Designing a minibinder against a Flavobacterium Crp/Fnr family regulator

A phenylalanine on a beta strand, set among polar and charged neighbors, is the most distinctive residue of this site on a Crp/Fnr family transcriptional regulator from Flavobacterium. Everything said here about structures and binding comes from computed predictions, not measurements.

The target, possibly one domain of the protein: MTEFLEQINKYNQLTKEAEKDFLSRLKTKSFKKGEFINKEGQICKQLYFIEKGLVKQYYHHKDRLFVLRFFSENTIFTVLDSFINQMPADFLTVALEDTNLIYIDYDNVQELSKIDHSFETFLRKIFSNAALYNLKRIKEMFNNDATELYVSFAKNNPHLLQRISLGDIASYIGISQVTLSRIRAKK

The starting binder, 67 residues forming two helices: SEREEEEERERDRRFRPEAMLRLIKRLLKVIQNLLDSAGEDHPNEYLFEREELRALKEIVRELLRRQ

This is the structural model for those sequences.
């Protein structure tokens, strides 16, 4: 529970009153490897924190998967546009490992944001940061070849390389697993 | 074989821009919502650095041109 609050405070320091109120609204849920946290077509009503586990968000494009993002321990995440807009998700969100989540429901997030400016400021910062992450990722995919993308992924995510399949890494980079295997073989 | 490798690289080259278009459309909806929530007191630059906005516009324009 305190780790969730520590991550919030990195974006914006909450008042002591907001911290106490926030903690009182938290719930927990566990997912087995392979279980969907949020399916395509579902409205995402939760803001999550990962205590333990690994999550991917992805969608189908033609006959292949495209992975948007991986989330691991001590990360706050949601299905961004679905949560913000309360609209059906276009993405699938699935546990890649047995995963323990702490979460707060949309209605509680809205209520706390209305009564506490420090929490509202946190929300704006985390949602902006999520959008900037996606922008940076788009820029990297346009400006770099497959080898450069793999090297960057490995450099930025050393602890995830052993936890994520080659197929999922390939789907994140936007190449086939065959192409990724060739890249890895050359070193 | 070299022909099979070239065909695979060609498929990868076509796949990535098309997949990215879907992500870009979703990102634009998120950015628009964040800007609308900022309202009159929060100009576009408040949420994103100017360089990031320029980069996003260029990427969108390039993807739309390739369609």
């Amino acid at each position: 529970m305190t780790e969730f609050l520590e991550q919030i405070n990195k974006y914006n320091q909450l008042t002591k009153e907001a911290e106490k109120d926030f903690l009182s609204r938290l719930k927990t849920k566990s997912f087995k490897k392979g279980e969907f946290i949020n399916k395509e077509g579902q409205i995402c009503k939760q803001l999550y924190f990962i205590e333990k586990g690994l999550v991917k968000q992805y969608y189908h494009h033609k006959d292949r998967l495209f992975v948007l993002r991986f989330f691991s321990e001590n990360t706050i995440f949601t299905v961004l546009d679905s949560f913000i807009n309360q609209m059906p998700a276009d993405f699938l969100t699935v546990a890649l490992e047995d995963t323990n989540l702490i979460y707060i429901d949309y209605d509680n997030v809205q209520e706390l944001s209305k009564i506490d400016h420090s929490f509202e400021t946190f929300l704006r910062k985390i949602f902006s940061n999520a959008a900037l992450y996606n922008l940076k990722r788009i820029k990297e995919m346009f400006n770099n070849d497959a080898t450069e993308l793999y090297v960057s992924f490995a450099k930025n995510n050393p602890h995830l390389l052993q936890r994520i399949s080659l197929g999922d890494i390939a789907s994140y980079i936007g190449i086939s697993q065959v192409t990724l295997s060739r890249i890895r073989a050359k070193k | 074989s070299e022909r099979e490798e070239e065909e695979e690289r060609e498929r990868d080259r076509r796949f990535r821009p098309e997949a990215m278009l879907r992500l870009i459309k979703r990102l634009l909806k998120v950015i628009q919502n964040l800007l609308d929530s900022a309202g009159e007191d929060h100009p576009n630059e408040y949420l994103f650095e100017r360089e990031e906005l320029r980069a996003l516009k260029e990427i969108v324009r390039e993807l739309l041109r390739r369609q």

The starting binder has no reliably predicted position on the target. Each variant is made from the best design so far, called the parent, and compared with it. Replacements are always in the binder.

What does E8W, early in the first helix, do? The variant ranks about the same as the parent and is not kept. A large aromatic ring takes the place of an acid, but the binder's placement is uncertain with either, so there are no contacts to compare.

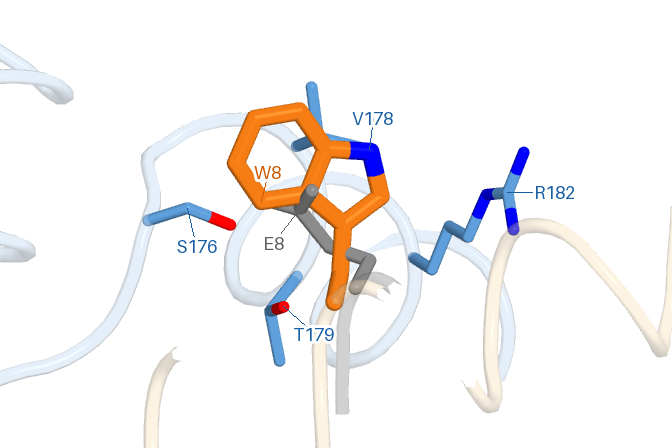
E8W, with the old side chain gray, the new one orange, and target residues S176, V178, T179 and R182 blue. Throughout, dashed lines are the polar contacts of just the one model drawn; the text goes by what most predictions agree on, which may be fewer bonds.

How do F15Q in the first helix and L47Y in the second fare together? They rank lower and are dropped. Both make a hydrophobic position more polar, but neither parent nor variant docks convincingly, so contacts cannot say which is responsible.

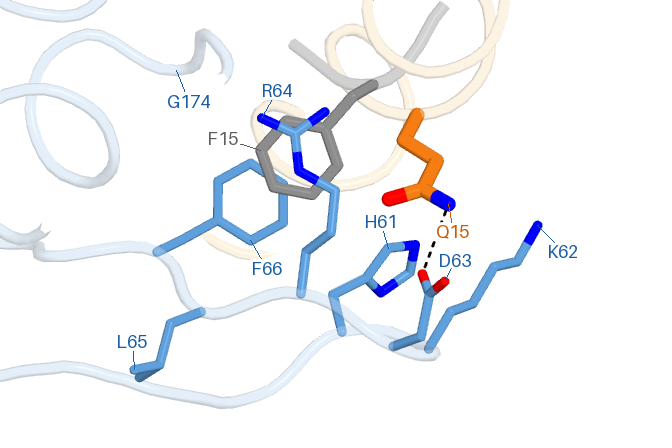
F15Q beside target residues H61, R64, F66 and G174.

Does V30I, later in the first helix, change the ranking? It makes no real difference, and the parent stays. Isoleucine adds one carbon to a branched hydrophobic side chain, and the binding mode remains unresolved.

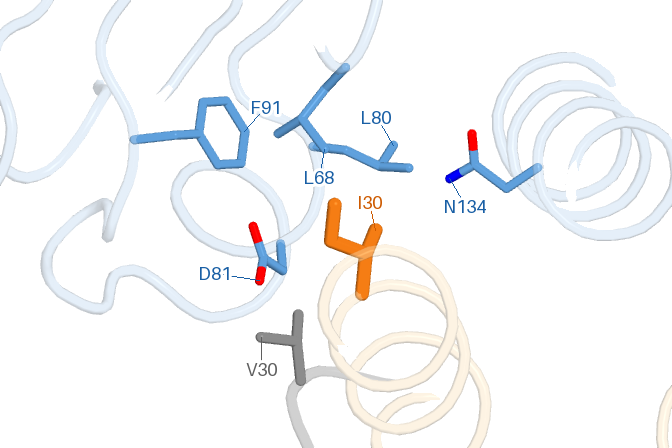
V30I near target L80, D81 and F91, with the old binder laid onto the new pose.

What follows when D12E and R26V enter the first helix together? The variant ranks roughly level with the parent and is not carried forward. It does acquire a defined position: binder E12 hydrogen bonds to target S176, including its backbone, and to T179, while binder V26 rests against target D81, D90 and F91. Plausible contacts alone do not guarantee a higher rank.

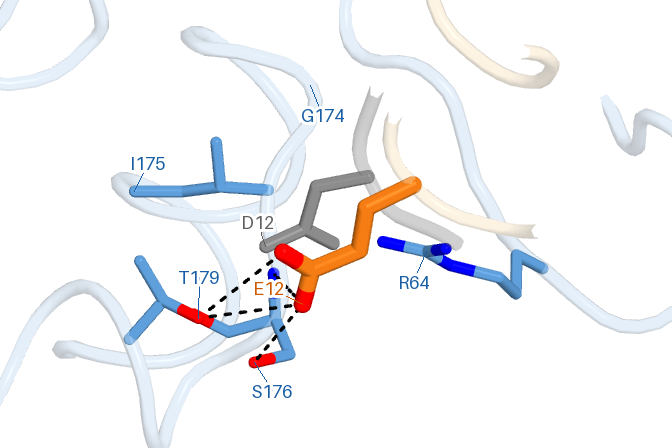
D12E with target residues R64, G174, S176 and T179.

How does the calculation treat D12M? It disfavors the replacement, and the binder still has no dependable placement. Methionine is long but lacks a carboxylate, so it probably cannot reproduce the hydrogen bonds that glutamate makes here.

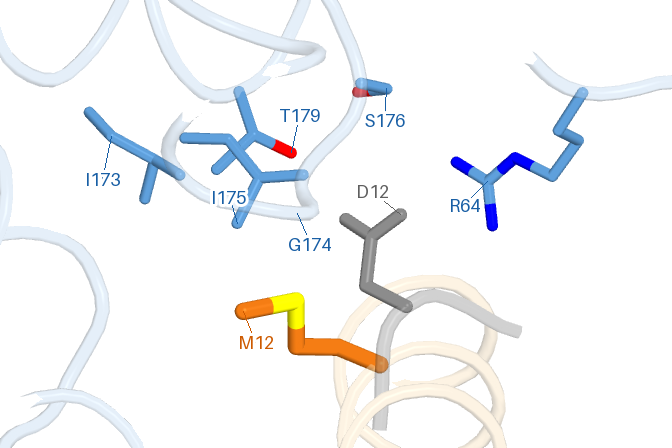
D12M alongside target residues I173, G174, S176 and T179.

And what of D12E alone? It ranks higher and becomes the parent. Where the D12 binder has no settled position, E12 hydrogen bonds to target S176, its backbone, and T179. Glutamate's extra methylene plausibly brings the acid within reach of these donors. The comparison also suggests that R26V cancels this gain in the earlier pair, perhaps by removing a positive charge beside target D81 and D90.

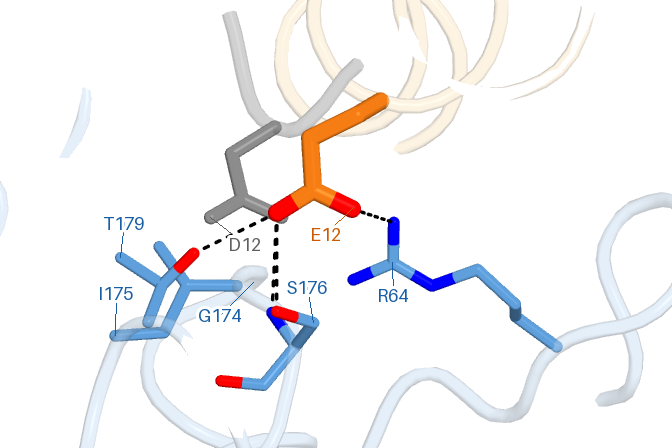
D12E next to target residues G174, I175, S176 and T179.

Where does a variant with V30W and N33L in the first helix and H42E in the connecting loop rank? Below the parent, so it is discarded. In the parent, V30 lies against target L80 and D81, N33 touches target I84 and hydrogen bonds to N85, and H42 hydrogen bonds to target R124. The variant cannot be placed reliably. Tryptophan may crowd its site, and leucine's side chain cannot hydrogen bond, but the three effects are not separated.

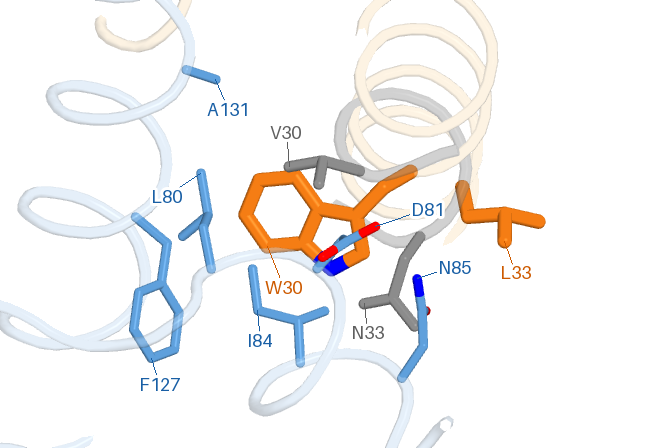
V30W and N33L laid onto the earlier design's pose, near target L80, D81, I84 and N85.

What is the effect of E5R, near the binder's amino terminus? The calculation disfavors it. E5 has no lasting contact with the target, yet with arginine the docking becomes uncertain. Contacts do not explain this, though altered charge balance along the helix is one possibility.

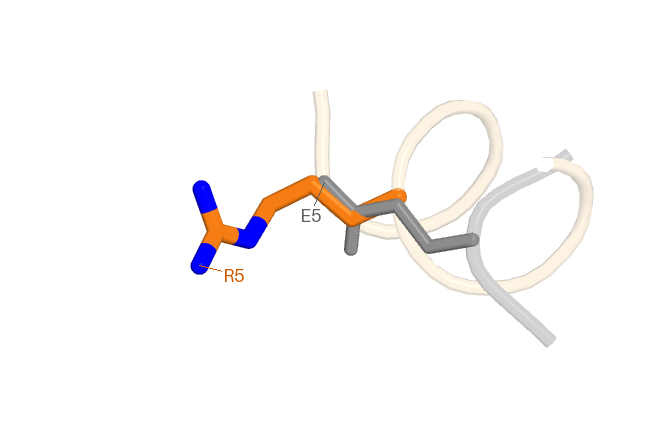
E5R laid onto the earlier design's pose, with no target residue close enough to draw.

How do E12K, A19V and N33W, all in the first helix, compare with the parent? They rank lower and are set aside. The parent's E12 bonds to target S176 and T179, its A19 touches target F66 and makes a backbone hydrogen bond to Y59, and its N33 bonds to target N85. No clear arrangement survives in the variant. Lysine cannot accept hydrogen bonds as glutamate does, and tryptophan is much bulkier than asparagine, but no single replacement can be blamed.

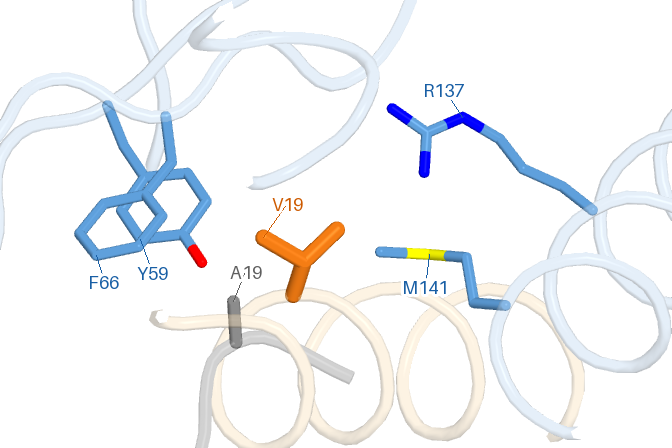
A19V among target residues Y59, F66, R137 and M141.

What happens with E18D, R22K and K29R, which each preserve a charge on the first helix? The variant ranks far lower. In the parent, E18 hydrogen bonds to target H61 and forms a salt bridge with K62. Binder R22 lies along target Y59, bonds to the H60 backbone and pairs with D90, while binder K29 only grazes target N85 and M87. The variant loses its defined position, suggesting that reach and geometry matter beyond charge: aspartate is shorter, and lysine lacks arginine's broad bonding group.

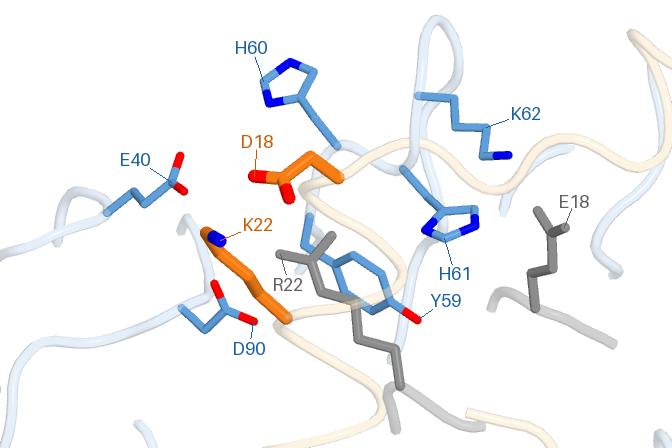
R22K and E18D laid onto the earlier design's pose, with target Y59, H60, H61, K62 and D90.

How does A19V do when paired with N33T? The pair is favored by the calculation, and both replacements join the parent. V19 gives up alanine's backbone bond to target Y59 but touches H61 as well as F66. Binder T33 keeps asparagine's contacts with target I84 and N85, including the hydrogen bond. Elsewhere, binder L23 meets target F66 and binder V30 meets target I84, although E12 loses hydrogen bonds to target S176 and T179. Fuller hydrophobic packing may explain the gain, but neither replacement is tested alone.

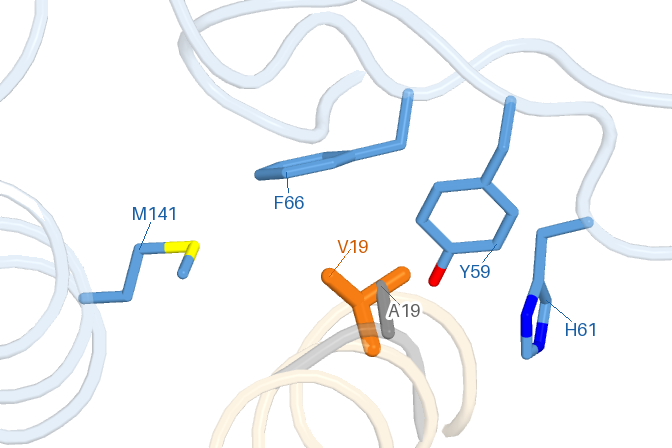
A19V with target residues Y59, H61, F66 and M141.

Do E8V in the first helix and P43E at the start of the second move the ranking? It stays about where it is, and the parent is retained. Neither position holds a steady contact with the target before or after, which fits the similar indifference to E8W.

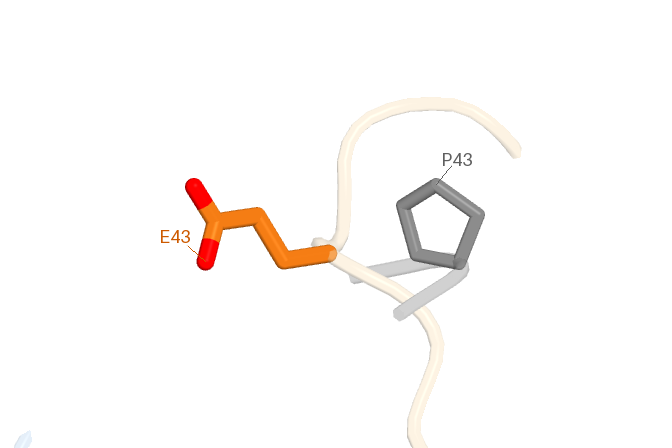
P43E, with the old binder laid onto the new pose and no target residue near enough to show.

What comes of F15L with E18G in the first helix? This variant is strongly disfavored. The parent's F15 nestles among target H61, R64, F66 and G174, and its E18 engages target H61 and K62, whereas the variant has no trustworthy placement. Leucine may fill the ring's space poorly, while glycine removes the salt bridge and tends to loosen helices. Either or both could account for the fall.

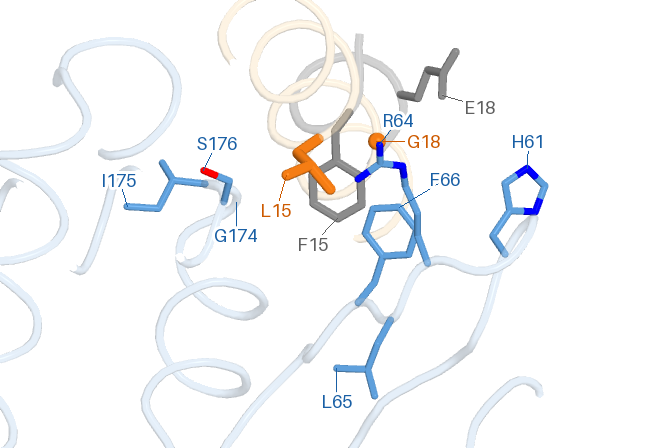
F15L and E18G beside target H61, R64, F66 and G174.

How are I24W and L27I in the first helix, with I59V in the second, ranked? Lower than the parent. Binder I24 sits against target I138, which W24 only brushes. Binder position 27 trades target A131 and L135 for N134, and V59 loses isoleucine's contacts with target I138, K139 and F142. Binder R16 gains a bond to the target's N144 backbone, but L23, V30 and T33 each lose some packing. Together the new shapes seem to fit this hydrophobic target helix less well.

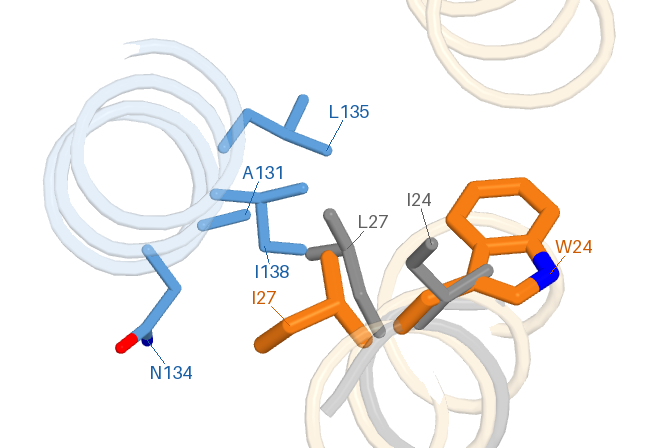
L27I and I24W with target A131, N134, L135 and I138.

What does V19E do on its own? It sends the design far down the ranking. Valine lies against target H61 and F66, and with glutamate the binder is no longer placed with confidence. The likely cost is burying a charge against the phenylalanine ring, where nonpolar alanine and valine are both accommodated.

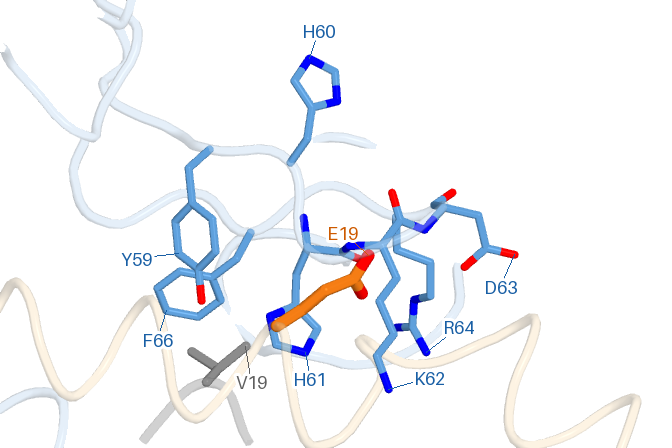
V19E laid onto the earlier design's pose, near target Y59, H61, D63 and F66.

How does R14Q, also in the first helix, turn out? The calculation disfavors it heavily. R14 has no steady partner on the target, yet the glutamine variant lacks a clear binding mode. The contacts offer no explanation, although arginine might support the binder's own acid-rich helix.

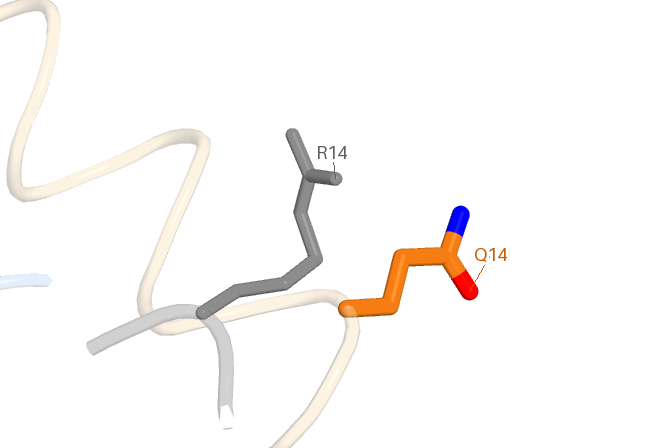
R14Q laid onto the earlier design's pose, with no target residue within drawing range.

What is the result of P43E, E49L and R61H in the second helix? The variant ranks higher, and all three are carried forward. Positions 43 and 61 make no steady target contact before or after, while L49, unlike E49, lightly touches target S128 and L132. Binder R16 gains packing with target M141, and binder E52 a salt bridge with target K139. Binder V30, F48 and I59 lose contact with target I84, A131 and K139, respectively. Leucine may suit the nonpolar L132 better than an acid does, but its share is not isolated.

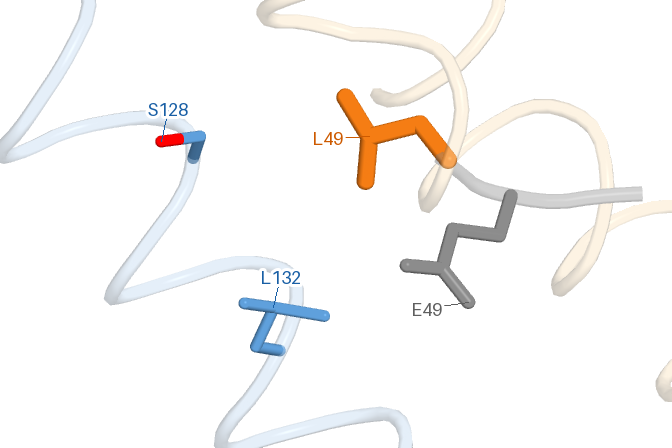
E49L near target S128 and L132, with the old binder laid onto the new pose.

Where do E12H, V19L and L49K leave the design? Far below the parent. H12 loses glutamate's hydrogen bond to target T179, which is present again in this parent. Binder L19 keeps target F66 but exchanges H61 for M141, and binder K49 loses the light touch on target S128 and L132. The binder shifts: its F15, R16 and E18 gain contacts with target I175, N144 and Y59, respectively, but F15 and E18 lose their hold on target H61, and the salt bridge to K62 breaks. That disruption may explain the drop, whichever replacement drives it.

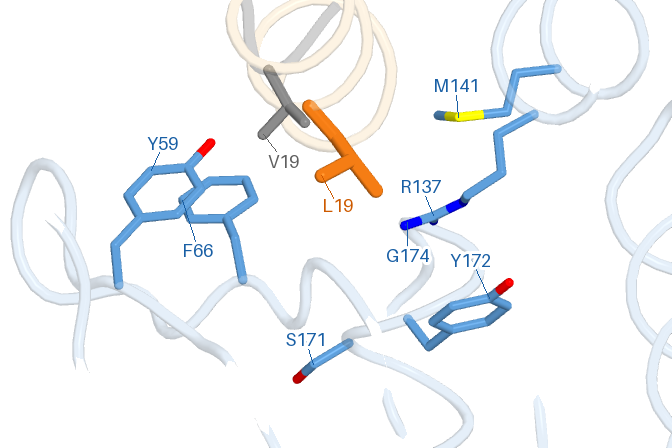
V19L among target residues Y59, F66, M141 and G174.

The best design overall carries D12E, A19V, N33T, P43E, E49L and R61H. It ranks far higher than the start and has a confidently predicted interface.

Its sequence: SEREEEEERERERRFRPEVMLRLIKRLLKVIQTLLDSAGEDHENEYLFLREELRALKEIVHELLRRQ

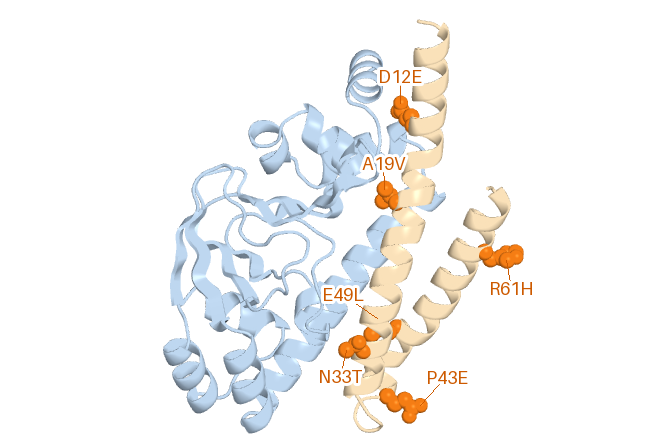
The final complex, with the target pale blue, the binder pale orange, and side chains that differ from the start as orange spheres.

The predictions favor a binder that covers target F66 and H61 with an aromatic ring at position 15 and a compact nonpolar side chain at 19, supported by L23. Around these they favor long charged side chains: glutamate at 12 for target T179, glutamate at 18 for target H61 and K62, and arginines at 22 and 26 for target D90 and D81.

Along the target helix from A131 to F142, the modelled interface rests on binder M20, I24, L27, F48, L56, I59 and L63, all hydrophobic, with binder E52 pairing with target K139. Binder V30 and T33 offer modest side chains to the target's L80 to N85 stretch, and binder H42, E45 and Y46 gather around target R124.

Single replacements argue against an acid at 19, aspartate or methionine at 12, and assuming that E5 or R14 is free to change because it lacks steady contacts. Combined replacements argue, less specifically, against shortening E18, exchanging F15 or the arginines at 22 and 26, and putting tryptophan at 24, 30 or 33.